The target was a small heat shock protein (SHSP) domain-containing protein from Bacillaceae, and the binder was a nanobody (VHH) of 112 residues.

Target sequence: MPLIPQEPTRPFDTIRREMERFFDPANWSFFQSQVLQTDVYETDTEVVVECAIPGVKKKEDIRIHLDGQQLTIQAVIQRHHTVEHENRRFHREERYYGQFQRTITLPHPVEEEGIKASYRNGILEVRMKKSAPVAKNRIDIDFH

Starting nanobody: EVQLVESGGGLVQAGGSLRLSCVASGITVSESVLAWYRQPPGNERDWVATIYKDGTQYADSVKGRFTVSRDNAKNTLYLQMNSLEPEDTATYYCWDFWEQIWGQGTLVTVSS

In silico complex, binder last:
């Protein structure tokens, strides 16, 4: 399903208009990854995802979903102030706002319980305990 | 479980007005990020408008003519379309960002 695209190097309204003509999932996915820039690392016991989401005002505007090893982050970034009573003349408008989603494949299986998420200084941190890797089935060989 | 049902489409003369409705179930419209899209005949789906908890955004082609709103008591999203043009002819869809769910659409035809 196509989402409203956002490109990091252009004004939001211009990027949205260009992408409105092209509902291409590949372009949408790439654009989302440019806005929700993410580092993934692991320790001996944990997988940690750090996602840059500047400008989130309320915790309800971030949702996190885990499905197996797929971690999905959804965020809504709104402009802080309605401009109707303010005559703004932009000389540069490069900040992102709108709705964004990114799905990240984790490098290791994780436990679904005990996930800790925090948002501080525009960074979402998701800490997940490692679990045993999903066992791959071995084909038994009847050897004679 | 989550469902969006559009209604209010029909035939209207150029210059006329029409209001579309999108009734939601399984989600709360006041807590959602909802949008209208449209698909002109033989063309791709284009974004029209989005309503956030604290604001709205419009495509340039509809600014000043269309207004998106909601009625929280009826759990319904609206699109008021004024000064309709033949180019506004399309199937109109509502969409929920959080659940990634589309409605089935309602056809609007604007005649000359």
């Amino acid at each position: 399903m196509p989402l409203i695209p956002q490109e990091p190097t252009r004004p939001f309204d211009t990027i949205r208009r260009e992408m409105e003509r092209f509902f291409d999932p590949a372009n949408w996915s790439f654009f989302q990854s440019q806005v929700l820039q993410t580092d993934v690392y692991e320790t001996d016991t944990e997988v940690v995802v750090e996602c840059a989401i500047p400008g989130v005002k309320k915790k309800e505007d971030i949702r996190i979903h885990l499905d197996g090893q797929q971690l999905t982050i959804q965020a809504v970034i709104q402009r802080h102030h309605t401009v109707e009573h303010e005559n703004r003349r932009f000389h540069r408008e490069e900040r992102y706002y709108g709705q964004f989603q990114r799905t990240i494949t984790l490098p290791h299986p994780v436990e679904e319980e005990g996930i800790k998420a925090s948002y501080r200084n525009g960074i979402l941190e998701v800490r997940m305990k490692k679990s045993a890797p999903v066992a791959k089935n071995r084909i038994d060989i009847d050897f004679h | 479980e989550v469902q969006l049902v559009e209604s209010g489409g029909g035939l209207v003369q150029a210059g006329g007005s029409l209001r579309l409705s999108c009734v939601a179930s399984g989600i709360t419209v006041s807590e959602s990020v909802l949008a209208w899209y449209r698909q002109p005949p033989g063309n791709e789906r284009d974004w029209v408008a989005t309503i956030y908890k604290d604001g709205t955004q419009y495509a340039d082609s509809v600014k000043g003519r269309f207004t998106v709103s909601r009625d929280n008591a009826k759990n319904t999203l609206y699109l008021q379309m004024n000064s309709l043009e033949p180019e506004d002819t399309a199937t109109y869809y509502c969409w929920d960002f959080w659940e990634q769910i589309w409605g089935q659409g309602t056809l609007v035809t604007v005649s000359s």

The site centered on target strands carrying R63, Q74, V76 and Q99 to Q101. Around them lay the acidic pair E60 and D61, loop residues including Q78 and R79, and a partly helical stretch from E20 to W28. Numbering ran sequentially along each chain and followed no antibody scheme. All structures and binding effects described here, however plausible, were predicted rather than measured.

In the starting nanobody, F97 and W98 of CDR3 lay against the strands, as did Y52 of CDR2, while framework residues met target E20 and F23. Each trial introduced mutations into the best design so far, called the template, and was compared with it.

## Trial 1

Y52R + W98R underperformed the template in silico by a wide margin. Binder Y52 had rested on target V76 and G98 and hydrogen-bonded to Q99. Binder W98 had covered target D61, R63, Q74 and V76, with a backbone hydrogen bond to Q74. The variant could not be placed reliably. Flexible, charged arginines were probably poor substitutes for aromatic rings around the nonpolar V76, although their separate effects were unresolved.

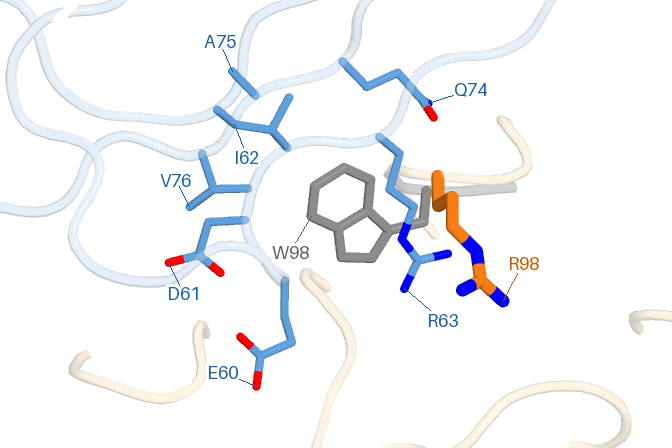
W98R, with the variant laid onto the earlier pose, showing the old side chain in gray, the new one in orange, and target residues including D61, R63, Q74 and V76 in blue. Here and below, any dashes link polar atoms that lie close in one sampled model; the text goes by what most predictions agree on, which may be fewer bonds.

## Trial 2

The single mutation F97H underperformed in silico. The phenylalanine had nestled among target Q74, V76, Q99, F100 and Q101, whereas the histidine variant had no dependable pose. Histidine is smaller and more polar, which suggested that this patch, despite its glutamines, favored a hydrophobic ring.

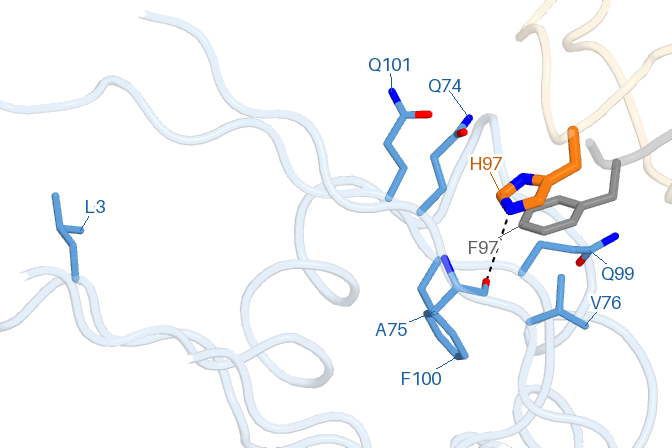
F97H beside target residues including Q74, V76, Q99, F100 and Q101.

## Trial 3

With E99D, the design performed on a par with the template in silico, and the mutation was not kept. Neither acid made a persistent contact with the target, so shortening this CDR3 side chain while preserving its charge presumably altered little.

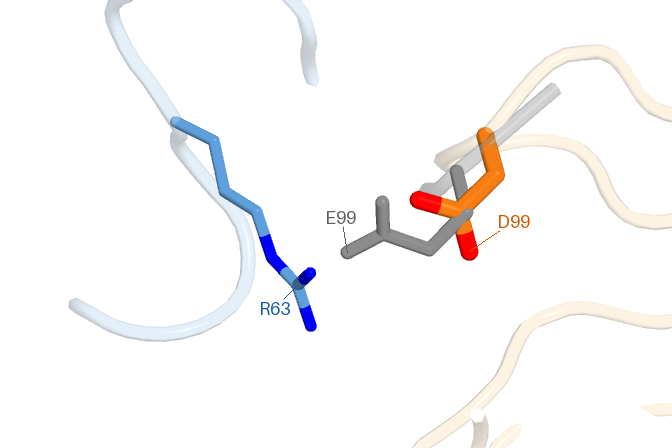
E99D shown with target R63.

## Trial 4

V33F outperformed the starting design in silico and gave the new template. The valine in CDR1 had only grazed target V76 and Q99, but phenylalanine packed against both, probably filling space that the shorter side chain had left open. The nanobody also shifted, and its Y52 exchanged the hydrogen bond to target Q99 for packing and a hydrogen bond with D61. The benefit may have come from this rearrangement as well as from the ring itself.

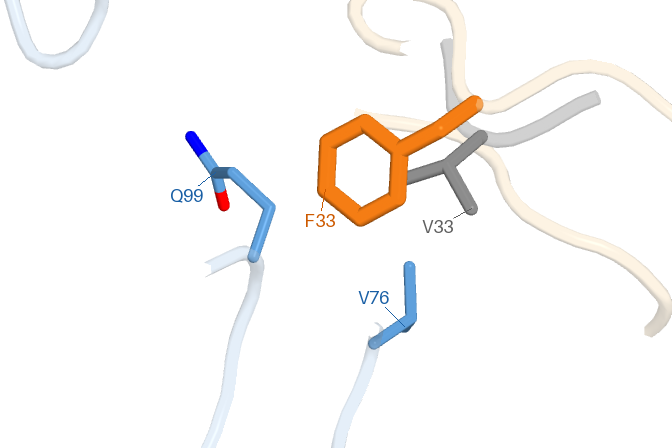
V33F next to target V76 and Q99.

## Trial 5

E31V + Q57N roughly matched the template in silico and was not carried forward. Binder residue 31 merely brushed target R63, whether as glutamate or valine. Binder Q57, which had lain against target Y97 in the starting design, had no lasting contact in this template, and asparagine made none either. Both substitutions appeared too peripheral to matter.

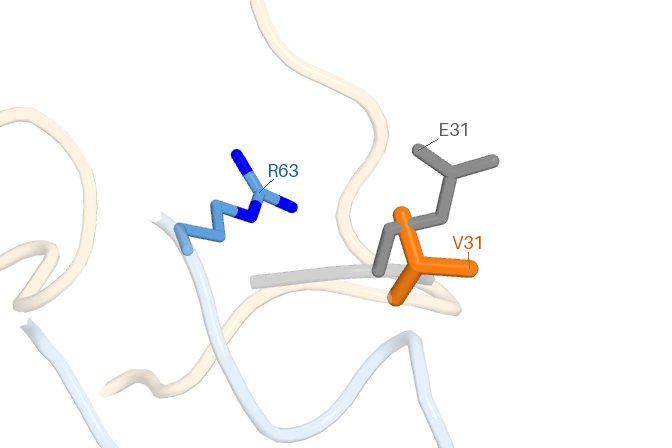
E31V shown with target R63.

## Trial 6

K53H made no appreciable difference in silico, so the template kept its lysine. That side chain had formed salt bridges with target E60 and D61. Histidine, which is shorter and mostly uncharged at neutral pH, only skimmed target D61 and Q78 in a shifted pose. The contacts did not explain why losing the salt bridges cost so little.

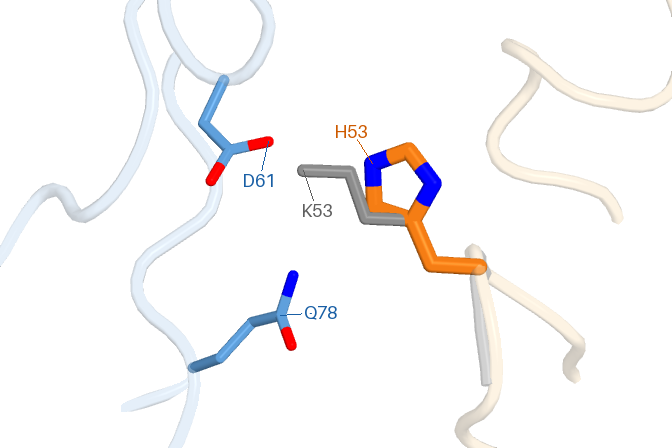
K53H with target D61 and Q78, the earlier binder laid onto the new pose.

## Trial 7

The pair F33H + W98Y strongly underperformed in silico. Binder F33 had packed against target V76 and Q99, and binder W98 had spanned target D61, R63, Q74 and V76. No trustworthy pose emerged for the variant. Although both replacements were aromatic, greater polarity at position 33, a smaller ring system at 98, or both may have weakened the modelled packing.

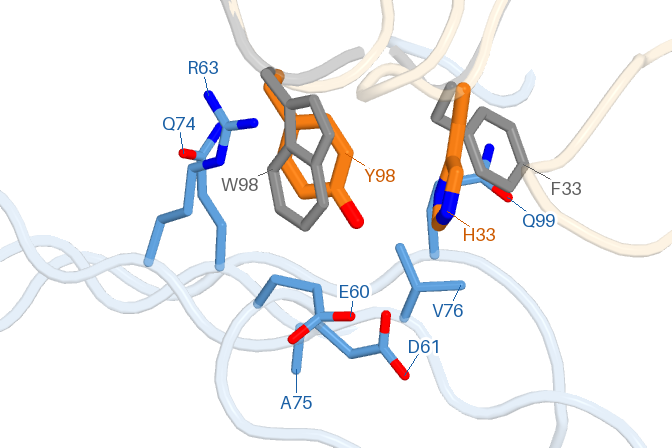
F33H + W98Y, with the variant laid onto the earlier pose, among target residues including D61, R63, Q74, V76 and Q99.

## Trial 8

In silico, E31D + Y52W underperformed the template severely. Binder E31 had made only glancing contact with target R63, whereas binder Y52 had hydrogen-bonded to target D61 and lain against D61, V76 and Q78. The variant's placement was uncertain. Y52W seemed the likelier cause, since tryptophan is bulkier and lacks the hydroxyl, but it was not tested alone.

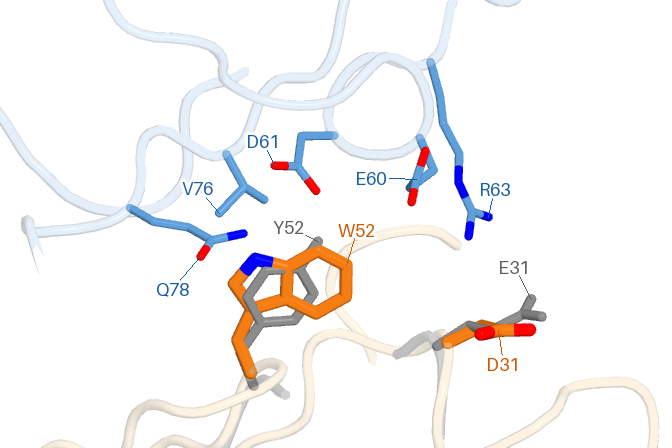
E31D + Y52W with target E60, D61, R63, V76 and Q78.

## Trial 9

K53R + Q57Y outperformed the template in silico, and both mutations were carried forward alongside V33F. Binder R53 retained the salt bridge to target D61, though not the one to E60. At position 57, where glutamine had been unengaged, tyrosine hydrogen-bonded to target Q78.

The framework gained contacts too: binder Y37 hydrogen-bonded to the backbone of target F23 and packed against W28, while binder W47 met target F23. This broader interface plausibly accounted for the improvement, which could not be assigned to either mutation individually.

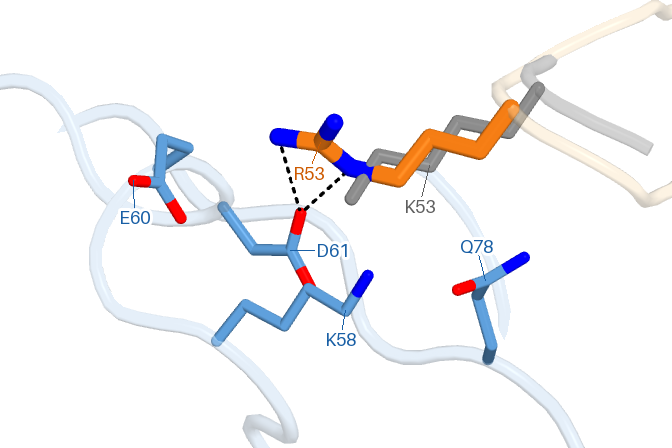
K53R beside target K58, E60, D61 and Q78.

## Trial 10

The Y52K + W98D variant heavily underperformed the new template in silico. It lacked the tyrosine that had engaged target D61 and V76 and the tryptophan that had covered D61, R63, Q74 and V76, and it yielded no reliable pose. As in trial 1, charged side chains probably could not replace the aromatic surfaces. An aspartate near target D61 may also have been repelled.

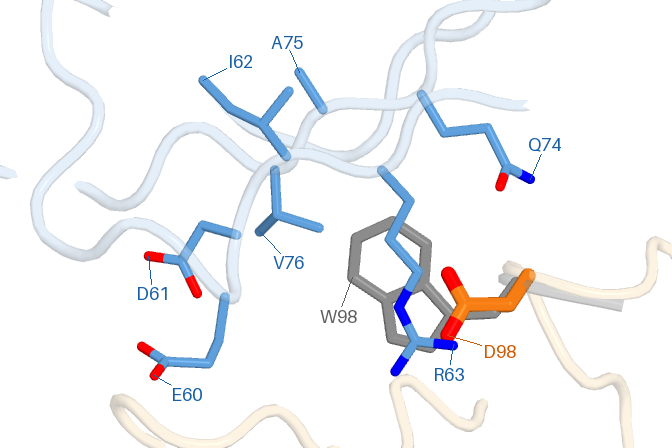
W98D, with the variant laid onto the earlier pose, near target residues including D61, R63, Q74 and V76.

## Trial 11

T50I + Y52Q underperformed in silico by a large margin. Binder residue 50 packed against target F23 as either threonine or isoleucine. Binder Q52, however, lost the tyrosine's hold on target D61 and V76 and only brushed F23, G98 and Q99.

The pose moved, giving binder E99 a salt bridge with target R63, but binder D60 lost a backbone hydrogen bond with target E20, and binder W95 left target Q99. These changes pointed toward Y52Q without excluding a contribution from T50I.

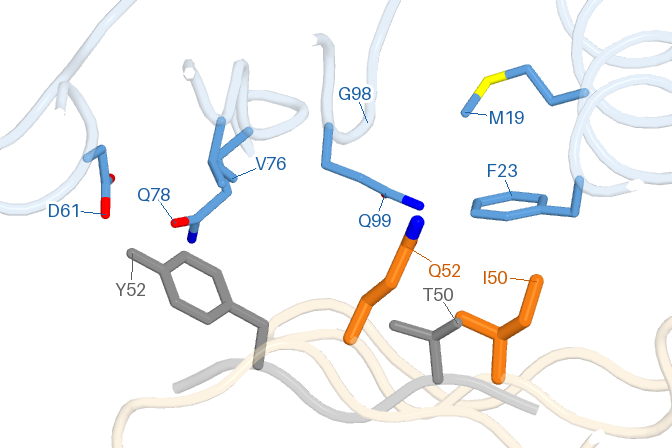
T50I + Y52Q among target residues including F23, D61, V76, G98 and Q99.

## Trial 12

Introducing F33I + Y52H produced a design that greatly underperformed in silico. Both original rings had leaned on target V76, with binder F33 also reaching target Q99 and binder Y52 bonding to target D61. The variant's position could not be established with confidence. Shrinking both side chains may have left V76 poorly covered.

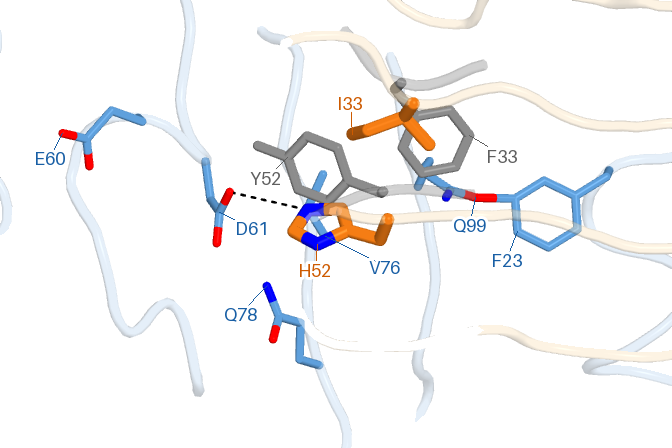
F33I + Y52H with target residues including D61, V76, Q78 and Q99.

## Trial 13

Y57W + F97Y underperformed the template sharply in silico. Binder Y57 had hydrogen-bonded to target Q78, and binder F97 had sat among target Q74, V76 and Q99 to Q101, with a backbone hydrogen bond to Q74. Without a credible pose, the new contacts were unknown. An added hydroxyl may have fitted poorly at position 97, or tryptophan may have disrupted the link to Q78.

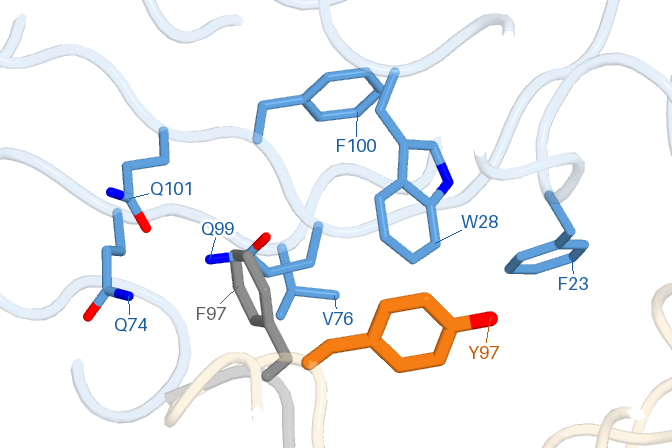
F97Y among target residues including Q74, V76, Q99, F100 and Q101.

## Trial 14

With Y52F + Y57S, the nanobody underperformed by a wide margin in silico. Binder F52 lay against target D61, V76 and Q78 but had no hydroxyl to bond with D61, and the short binder S57 lost the hydrogen bond to target Q78. As the pose shifted, binder Y37 parted from target P25 and W28, and binder T50 from target F23. One or both tyrosines therefore seemed to help orient the nanobody.

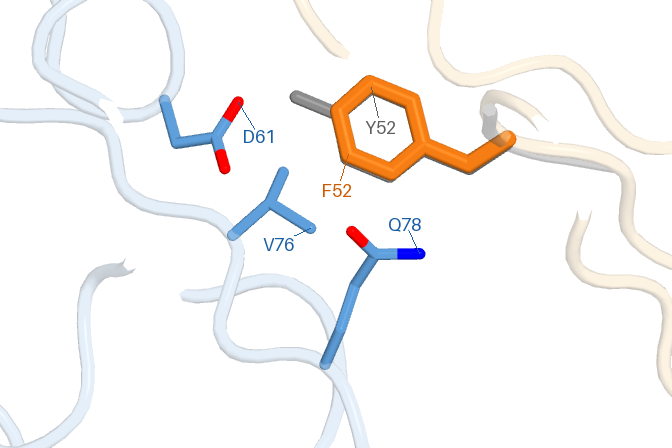
Y52F with target D61, V76 and Q78, the earlier binder laid onto the new pose.

## Trial 15

Y52I, on its own, greatly underperformed the template in silico. Isoleucine packed against target V76 and Q78 but gave up both the packing and the hydrogen bond with D61. Binder F33 and W95 also lost contact with target Q99, although binder W98 gained target I62. This trial isolated position 52 and suggested that hydrophobic contact alone was insufficient there: tyrosine offered both a flat ring and a hydroxyl able to reach the carboxylate.

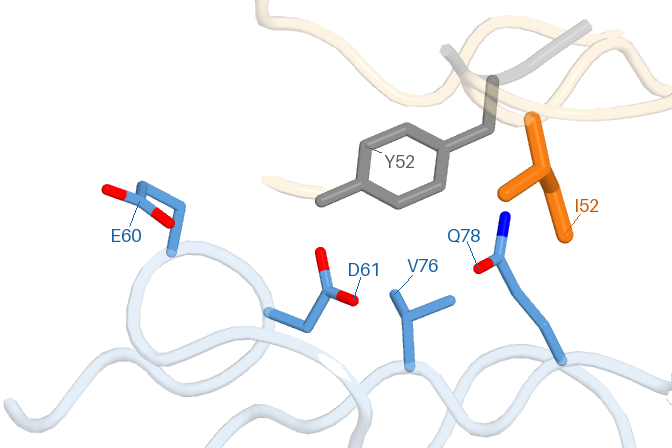
Y52I beside target E60, D61, V76 and Q78.

## Trial 16

D54E + G55D outperformed the template in silico, and both mutations were retained. Binder D54 had only grazed target Q78 in this template, and E54 made no consistent contact. At position 55, where glycine had been unengaged, aspartate hydrogen-bonded to target Q78. Binder Y57 now packed against target R79 and hydrogen-bonded to its backbone. Closer engagement of this target loop by CDR2 was a plausible explanation, although the two mutations were not separated.

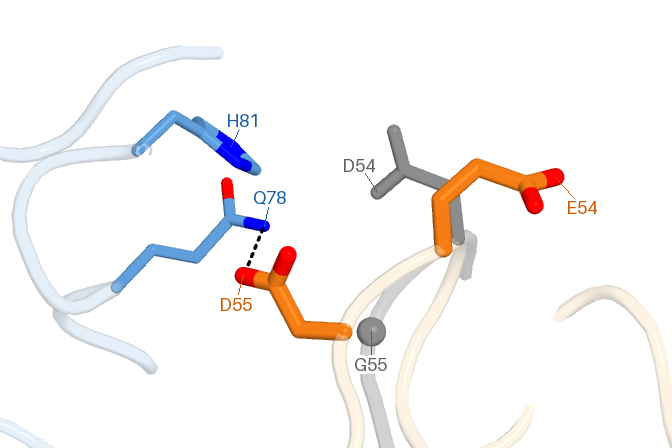
D54E + G55D with target Q78 and H81.

## Final design and predicted preferences

The best design was that of trial 16. It carried V33F + K53R + D54E + G55D + Q57Y, far outperformed the starting nanobody in silico, and had a confidently predicted interface.

Final nanobody: EVQLVESGGGLVQAGGSLRLSCVASGITVSESFLAWYRQPPGNERDWVATIYREDTYYADSVKGRFTVSRDNAKNTLYLQMNSLEPEDTATYYCWDFWEQIWGQGTLVTVSS

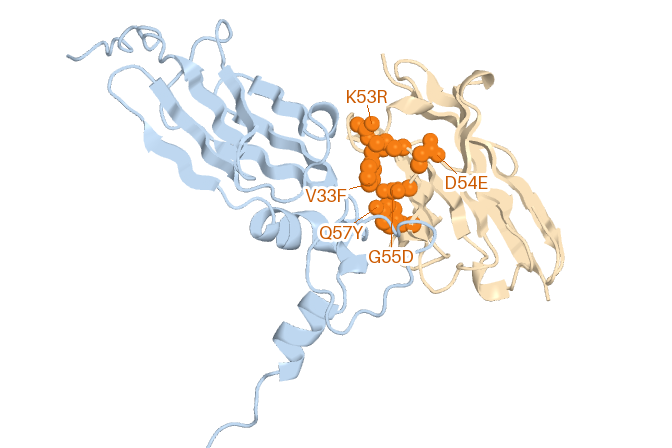
The whole final complex, with the target in pale blue, the binder in pale orange, and side chains that differ from the start as orange spheres.

The predictions favored an aromatic cluster around target V76, formed by binder F33, Y52, F97 and W98. Single mutations supported phenylalanine over valine at 33, phenylalanine over histidine at 97, and tyrosine, bonded to target D61, over isoleucine at 52. The case for tryptophan at 98 rested on its broad contacts and on paired mutations only.

Around this core, the favored design placed binder R53 against target D61, a hydrogen-bond acceptor at binder 55 toward target Q78, and tyrosine at binder 57 against target F23, R79 and Y97, although none of these was tested singly. Binder Y37, W47, T50, W95 and W102 covered the target's helical stretch. The substitutions tried at binder 99 and, in trial 5, at 31 made little difference, and histidine was tolerated at 53.

The predictions argued against placing charged, smaller or more polar side chains in the aromatic cluster, and against assuming that one ring could stand in for another. Above all, they favored keeping binder Y52, since every variant that replaced it underperformed by a large margin.